The target was the UDP-N-acetylglucosamine transferase subunit ALG13 from Bacteroidales.

Target sequence: MIFASLGTMNMAFTRMAKVLDEYASTINDRVIVQTGYTRYPYRYAKSFSFCTKNEMQEYIQRADFLILQGGWGAISEAMEQGKRIIVIPRHNKTEHIHDQFQLIRKLDSLECVLGVFDEKDLPQIMEKAKTFEFKQLKKGNAENLIRSKLNEWL

Starting minibinder sequence: MTLEEFEAGMLELGEIAIENGISFSEVVEILREGIDIVQARLEREDLELAEEHRRAAERFLAFAESLDPSDPSAMRRLMAGFARAMVKFQKR

Every structure and binding effect described here was computed rather than measured.

For the binder carrying E5K in trial 1, the predicted association with the target was on par with the starting design. Glutamate at this position in the binder's first helix rested against the target's I97, and lysine did the same. Reversing the charge mattered little, which suggested that the contact relied on the carbon stem that both side chains share. The starting design remained the incumbent, the best design so far.

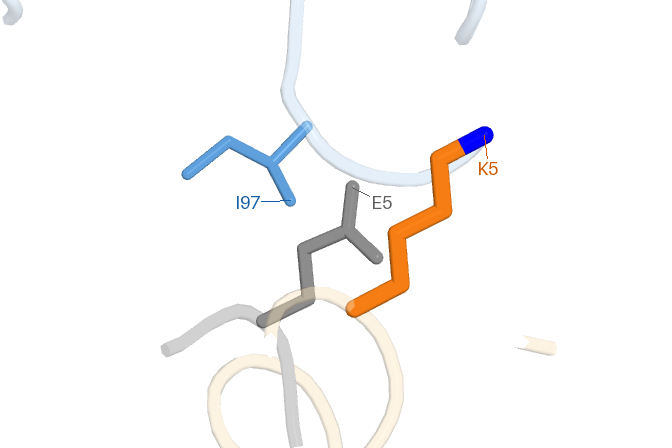
The binder's E5K is shown beside the target's I97, with the old side chain gray, the new one orange and the target blue. Throughout, dashed lines are the polar contacts of just the one model drawn; the text goes by what most predictions agree on, which may be fewer bonds.

Here's what E5M and N20S did to the binder in trial 2: they raised its predicted affinity. Methionine kept the contact with the target's I97, offering it a nonpolar partner. The binder's N20 had lain against target residues L137 and A142, whereas the smaller serine only grazed them and K139. The binder's I16 and L13 also lost contact with the target's I146 and L150, respectively. A better hydrophobic match or less crowding might have helped, but neither mutation was tried alone. Both were carried forward.

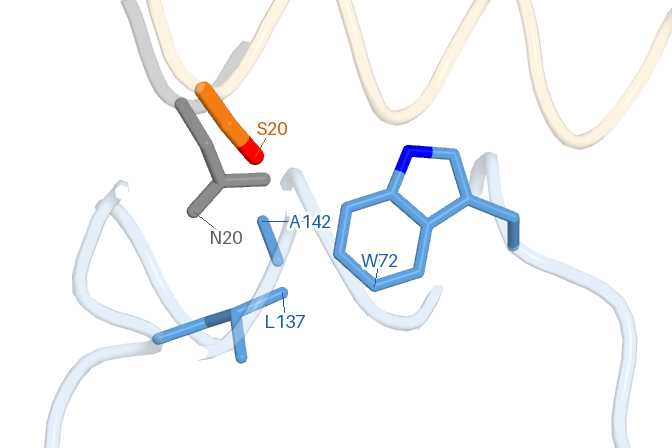
The binder's N20S appears with target residues W72, L137 and A142.

In trial 3 of our computational screen, E12M with R41K was predicted to leave binding about the same. The binder's E12 had leaned on the target's W72 and hydrogen-bonded to its backbone, while methionine merely brushed W72 and L103. Lysine preserved arginine's hydrogen bond to the backbone of the target's L154, although the binder's M86 lost touch with that leucine. The incumbent stayed.

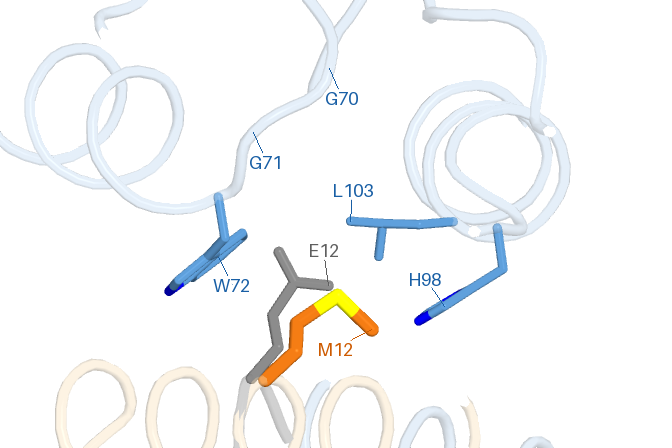
The binder's E12M appears with target residues including W72, H98 and L103.

Trial 4 concerned F6M, A8Q and G21Q, and modelled binding held. Replacing the binder's F6 with methionine loosened its contact with the target's W153 and L154. The glutamines stayed on the fringe, Q8 skimming the target's H96 instead of H98, and Q21 skimming K139 as glycine had. The aromatic ring seemed dispensable in this combination, and none of the mutations was kept.

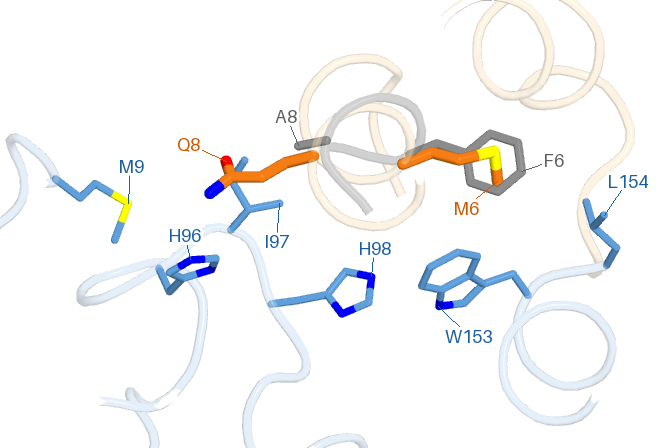
The binder's F6M and A8Q appear with target residues including H96, H98, W153 and L154.

For the binder carrying I30L in trial 5, the predicted association was comparable to the incumbent's. In the second helix, leucine retained isoleucine's contacts with the target's E143 and R147 and also reached I146, while the binder's F6 parted from the target's L154. The site apparently accepted either shape of hydrophobic side chain, and I30 remained.

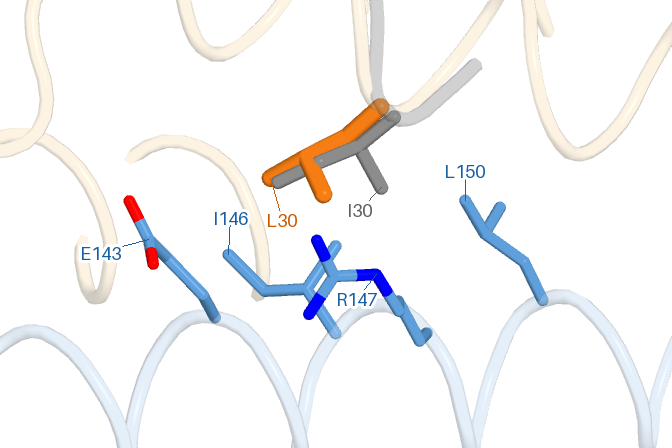
The binder's I30L appears with target residues E143, I146, R147 and L150.

Here's what G34K did in trial 6: it left the expected affinity essentially unchanged. Glycine had made no lasting contact, whereas lysine lay along the target's L150 and L154 and hydrogen-bonded to N151. The binder's L13 also regained the target's L150. The contacts did not explain why these additions brought no benefit, and the mutation was set aside.

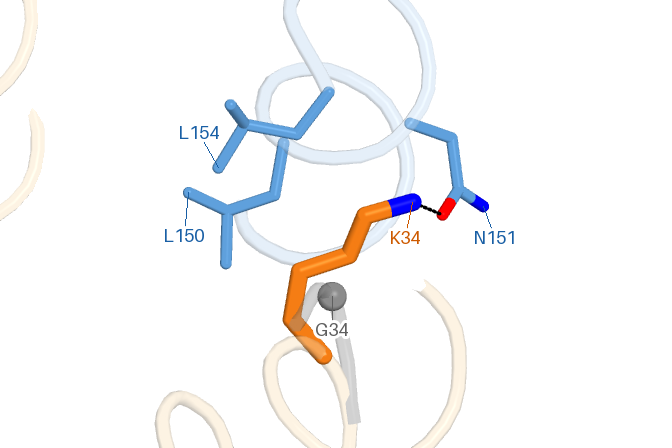
The binder's G34K appears with target residues L150, N151 and L154.

In trial 7, A8I, I22Y and K91G together were predicted to weaken binding greatly. In the incumbent, the binder's I22 had nestled against the target's K139, A142 and E143. Its K91 had touched the target's L154 and hydrogen-bonded to the backbones of N151 and W153, while its A8 had scarcely reached the target's H98. The mutant could not be placed reliably on the target, so its contacts were unknown. A bulky tyrosine or a flexible glycine might have disturbed the loops, but the blame could not be divided. All were discarded.

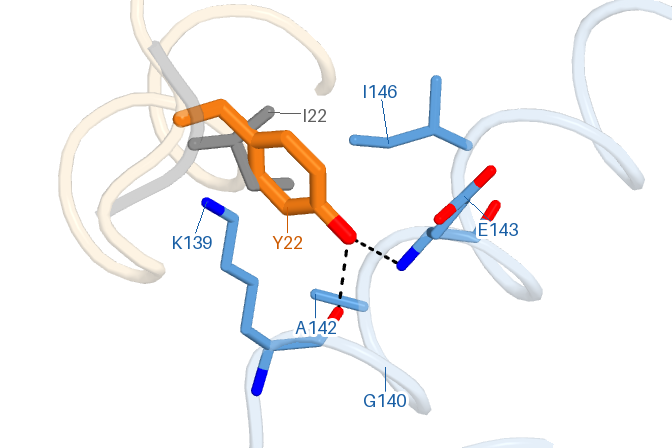
The binder's I22Y appears with target residues including K139, A142 and E143.

Trial 8 concerned E19S, and predicted binding improved. The binder's glutamate had hydrogen-bonded to the target's W72 and S76. Serine gave up S76 but kept a hydrogen bond to W72 and fitted against it. A short, neutral side chain plausibly cost less to withdraw from water beside the tryptophan. Removing the charge might also have eased repulsion from the target's E80, which had been near E19 in the starting design. S19 joined the incumbent.

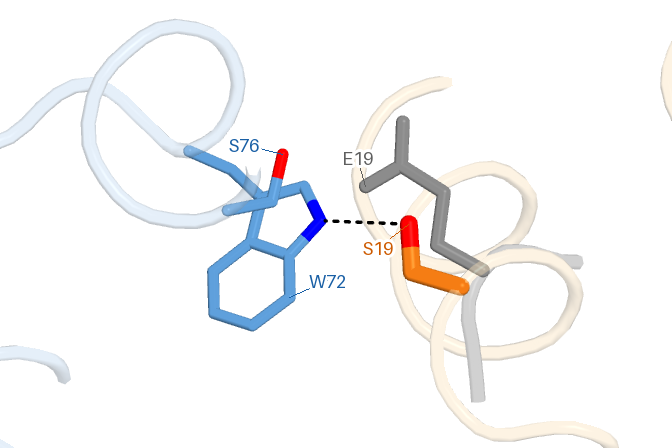
The binder's E19S appears with target residues W72 and S76.

For the binder carrying S19L and R41W in trial 9, the computed association was strongly disfavored relative to the incumbent. Leucine touched the target's W72, S76 and E80 but could not supply serine's hydrogen bond. Tryptophan lost arginine's bond to the backbone of the target's L154 and found no stable partner. The binder's E12 also lost its bond to the target's W72, and its M86 lost the target's L154. Giving up polar anchors at both sites probably hurt, though either mutation could have dominated. Neither was retained.

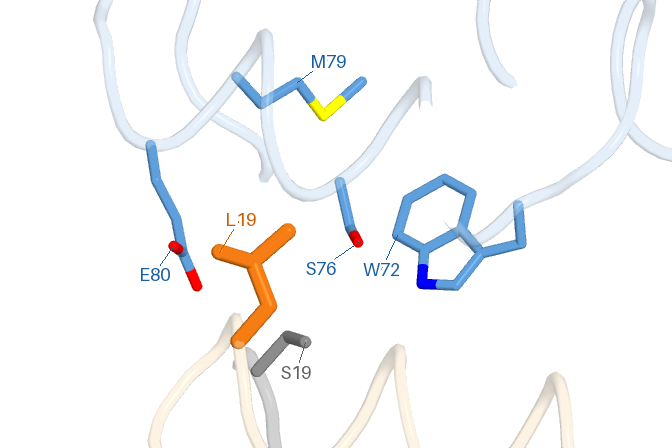
The binder's S19L appears with target residues W72, S76, M79 and E80.

Here's what G34K did in trial 10, now alongside S19: it kept predicted affinity about level. Where glycine had offered nothing, lysine again met the target's L150, L154 and N151. The binder's L13 and I16 gained the target's L150 and I146, respectively, while its F82 lost L150. A fuller set of contacts was again not enough to displace the incumbent.

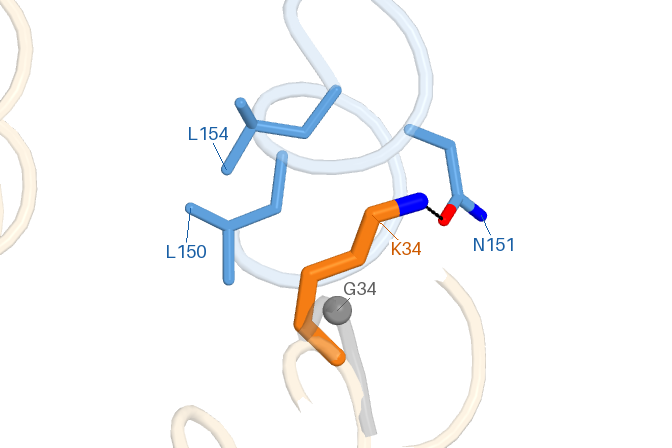
The binder's G34K is drawn beside target residues L150, N151 and L154.

In trial 11, G9V, I22Y and F82S were predicted to weaken binding sharply. Valine pressed on the target's H98, K149 and W153, where glycine had made only glancing contact. Tyrosine formed hydrogen bonds with the target's K139 and E143 but lost isoleucine's contact with A142, and serine abandoned phenylalanine's hold on L150 and L154. The binder's M10 and E12 also came away from the target's W153 and W72, respectively. Crowding at position 9, a poor fit at 22 or a cavity at 82 could each have contributed. The incumbent stood.

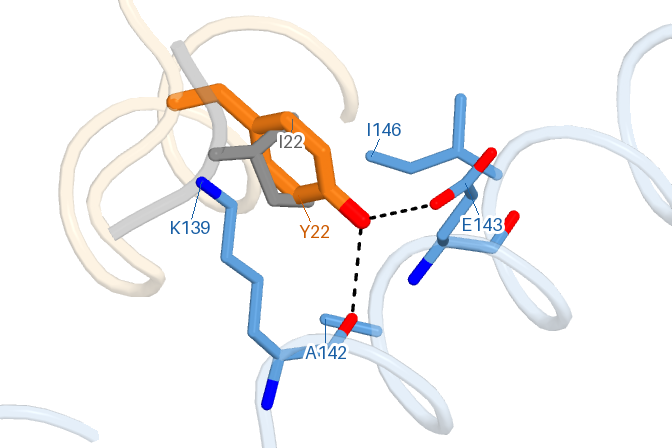
The binder's I22Y is drawn beside target residues K139, A142, E143 and I146.

Trial 12 concerned F6Y, E26G and K91R, and modelled binding worsened. Tyrosine kept the target's W153 but lost L154, and glycine removed the salt bridge to the target's K139. Arginine, despite sharing lysine's charge, lost the backbone hydrogen bonds to the target's N151 and W153 and hardly reached L154. The binder's R41 and M86 also released that leucine, and its L31 released the target's L150. Both the missing salt bridge and the looser grip on the target's chain end were plausible causes. The mutations were dropped.

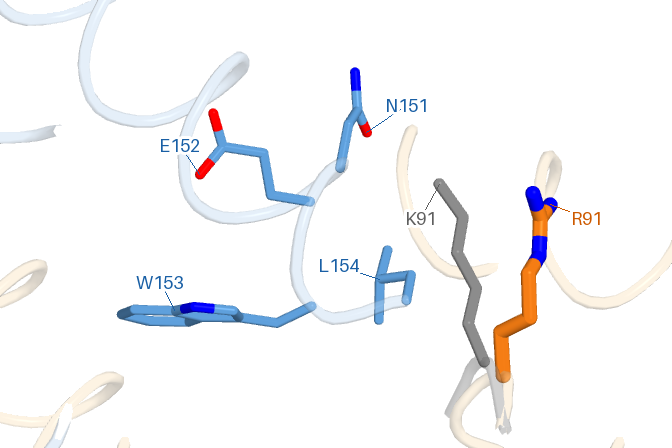
The binder's K91R appears with target residues N151, E152, W153 and L154.

For the binder carrying G9L, I22K and F89V in trial 13, the predicted association was far less favorable than the incumbent's. No trustworthy arrangement of the complex emerged, leaving only the old contacts as clues. The binder's G9 had just grazed the target's H98 and W153, and its F89 the target's L154. Leucine might have been too large for position 9, and lysine at 22 would have put positive charge where isoleucine had met the target's K139. None was kept.

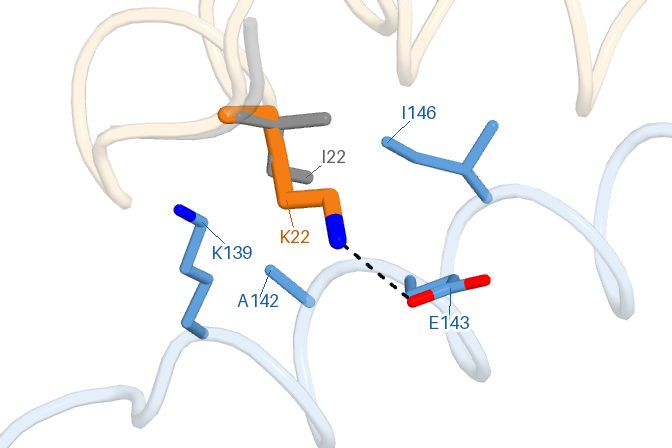
The binder's I22K appears with target residues K139, A142, E143 and I146.

Here's what D71E did in trial 14: it left computed affinity much as it was. Neither aspartate nor glutamate in this binder loop engaged the target, so a slightly longer side chain of the same charge presumably had little to alter. The incumbent kept D71.

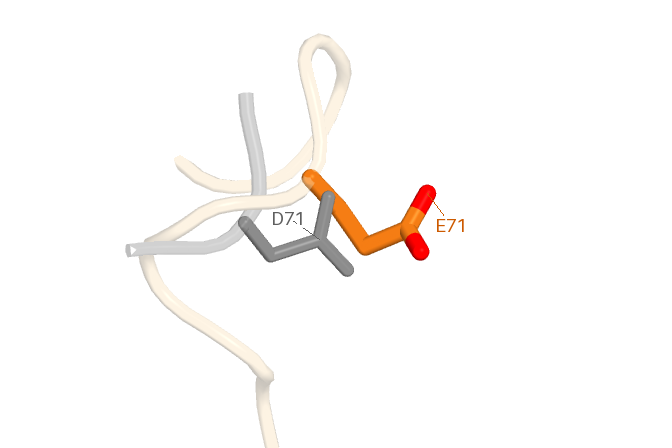
The binder's D71E is shown with no target residue close enough to draw.

In trial 15, E15I with E26G was predicted to weaken binding. Isoleucine settled against the target's W72, which glutamate had only brushed, while glycine again erased the salt bridge to K139. The binder's I22 and F82 lost the target's K139 and L150, respectively, although its G9 gained a hydrogen bond to the target's H98 and its I16 reached I146. Together with trial 12, this suggested that the salt bridge mattered, though E26G was not isolated in either. Both mutations were discarded.

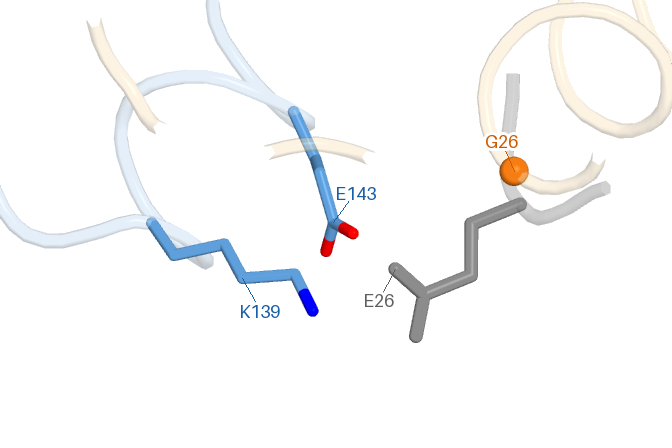
The binder's E26G appears with target residues K139 and E143.

Trial 16 concerned E12M alone, and predicted binding held. Methionine gave up glutamate's contact and hydrogen bond with the target's W72 and rested on the target's L103 instead. The new hydrophobic contact may have offset the loss, and E12 stayed.

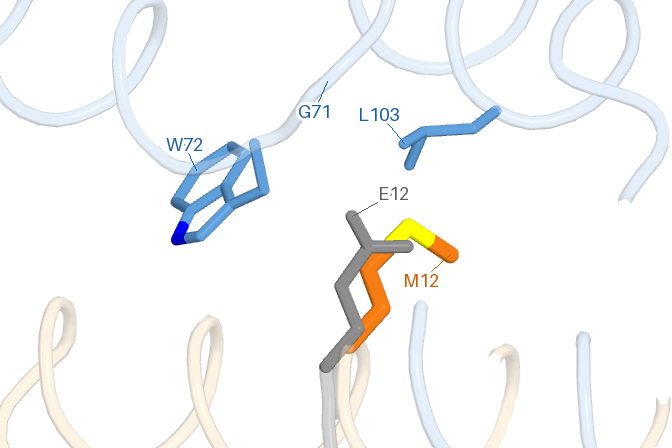
The binder's E12M is drawn beside target residues G71, W72 and L103.

For the binder carrying L13I, I18V and G34K in trial 17, the predicted association was favored over the incumbent. Isoleucine at 13 kept the target's I146 and K149 and exchanged W153 for L150, while position 18 stayed clear of the target. Unlike glycine, K34 lay against the target's L150 and L154 and hydrogen-bonded to N151, now also bonding to the L154 backbone. The binder's E12 gained a salt bridge to the target's K149, and its I16 gained the target's L145 and I146. Because G34K alone had twice made little difference, the gain probably required L13I, I18V or both, perhaps in concert with the lysine. All three were kept.

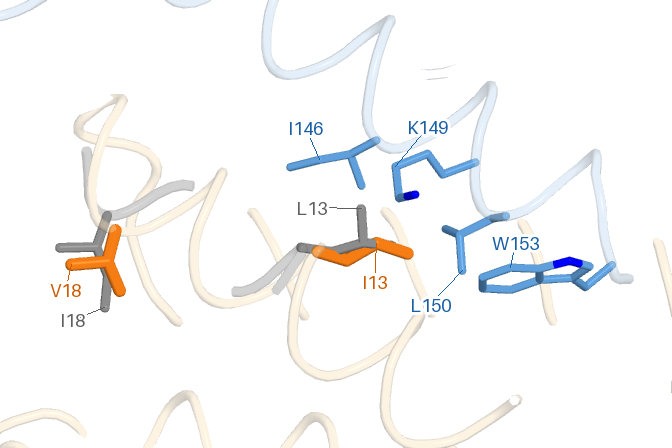
The binder's L13I and I18V appear with target residues I146, K149, L150 and W153.

That design was the best overall. It carried E5M, L13I, I18V, E19S, N20S and G34K, and was predicted to bind far better than the starting design, with a confidently modelled interface.

Final sequence: MTLEMFEAGMLEIGEIAVSSGISFSEVVEILREKIDIVQARLEREDLELAEEHRRAAERFLAFAESLDPSDPSAMRRLMAGFARAMVKFQKR

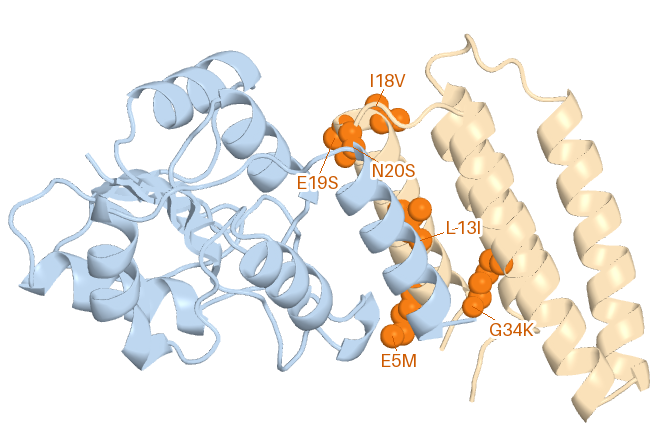
The whole final complex shows the target in pale blue, the binder in pale orange and the side chains changed from the start as orange spheres.

The predictions favored a hydrophobic surface around the target's I146, L150, W153 and L154, supplied chiefly by the binder's F6, M10, I13, I16, L31, V38, F82 and M86. Polar anchors bordered it. The binder's E12, E26 and E33 paired with the target's K149, K139 and R147, respectively, and its K34, R41 and K91 hydrogen-bonded to the target's chain end. The clearest single preference was for a small, neutral hydrogen-bonding side chain at binder position 19, beside the target's W72. Methionine at 5 and serine at 20 were favored as a pair, while binder positions 12 and 30 tolerated substitution.

The evidence on what to avoid came from combined mutations and was therefore less certain. The predictions disfavored binders that enlarged G9, replaced the compact, nonpolar I22 with tyrosine or lysine, removed the acid at 26, shrank F82, altered K91, or traded the hydrogen bonds at 19 and 41 for hydrophobic bulk.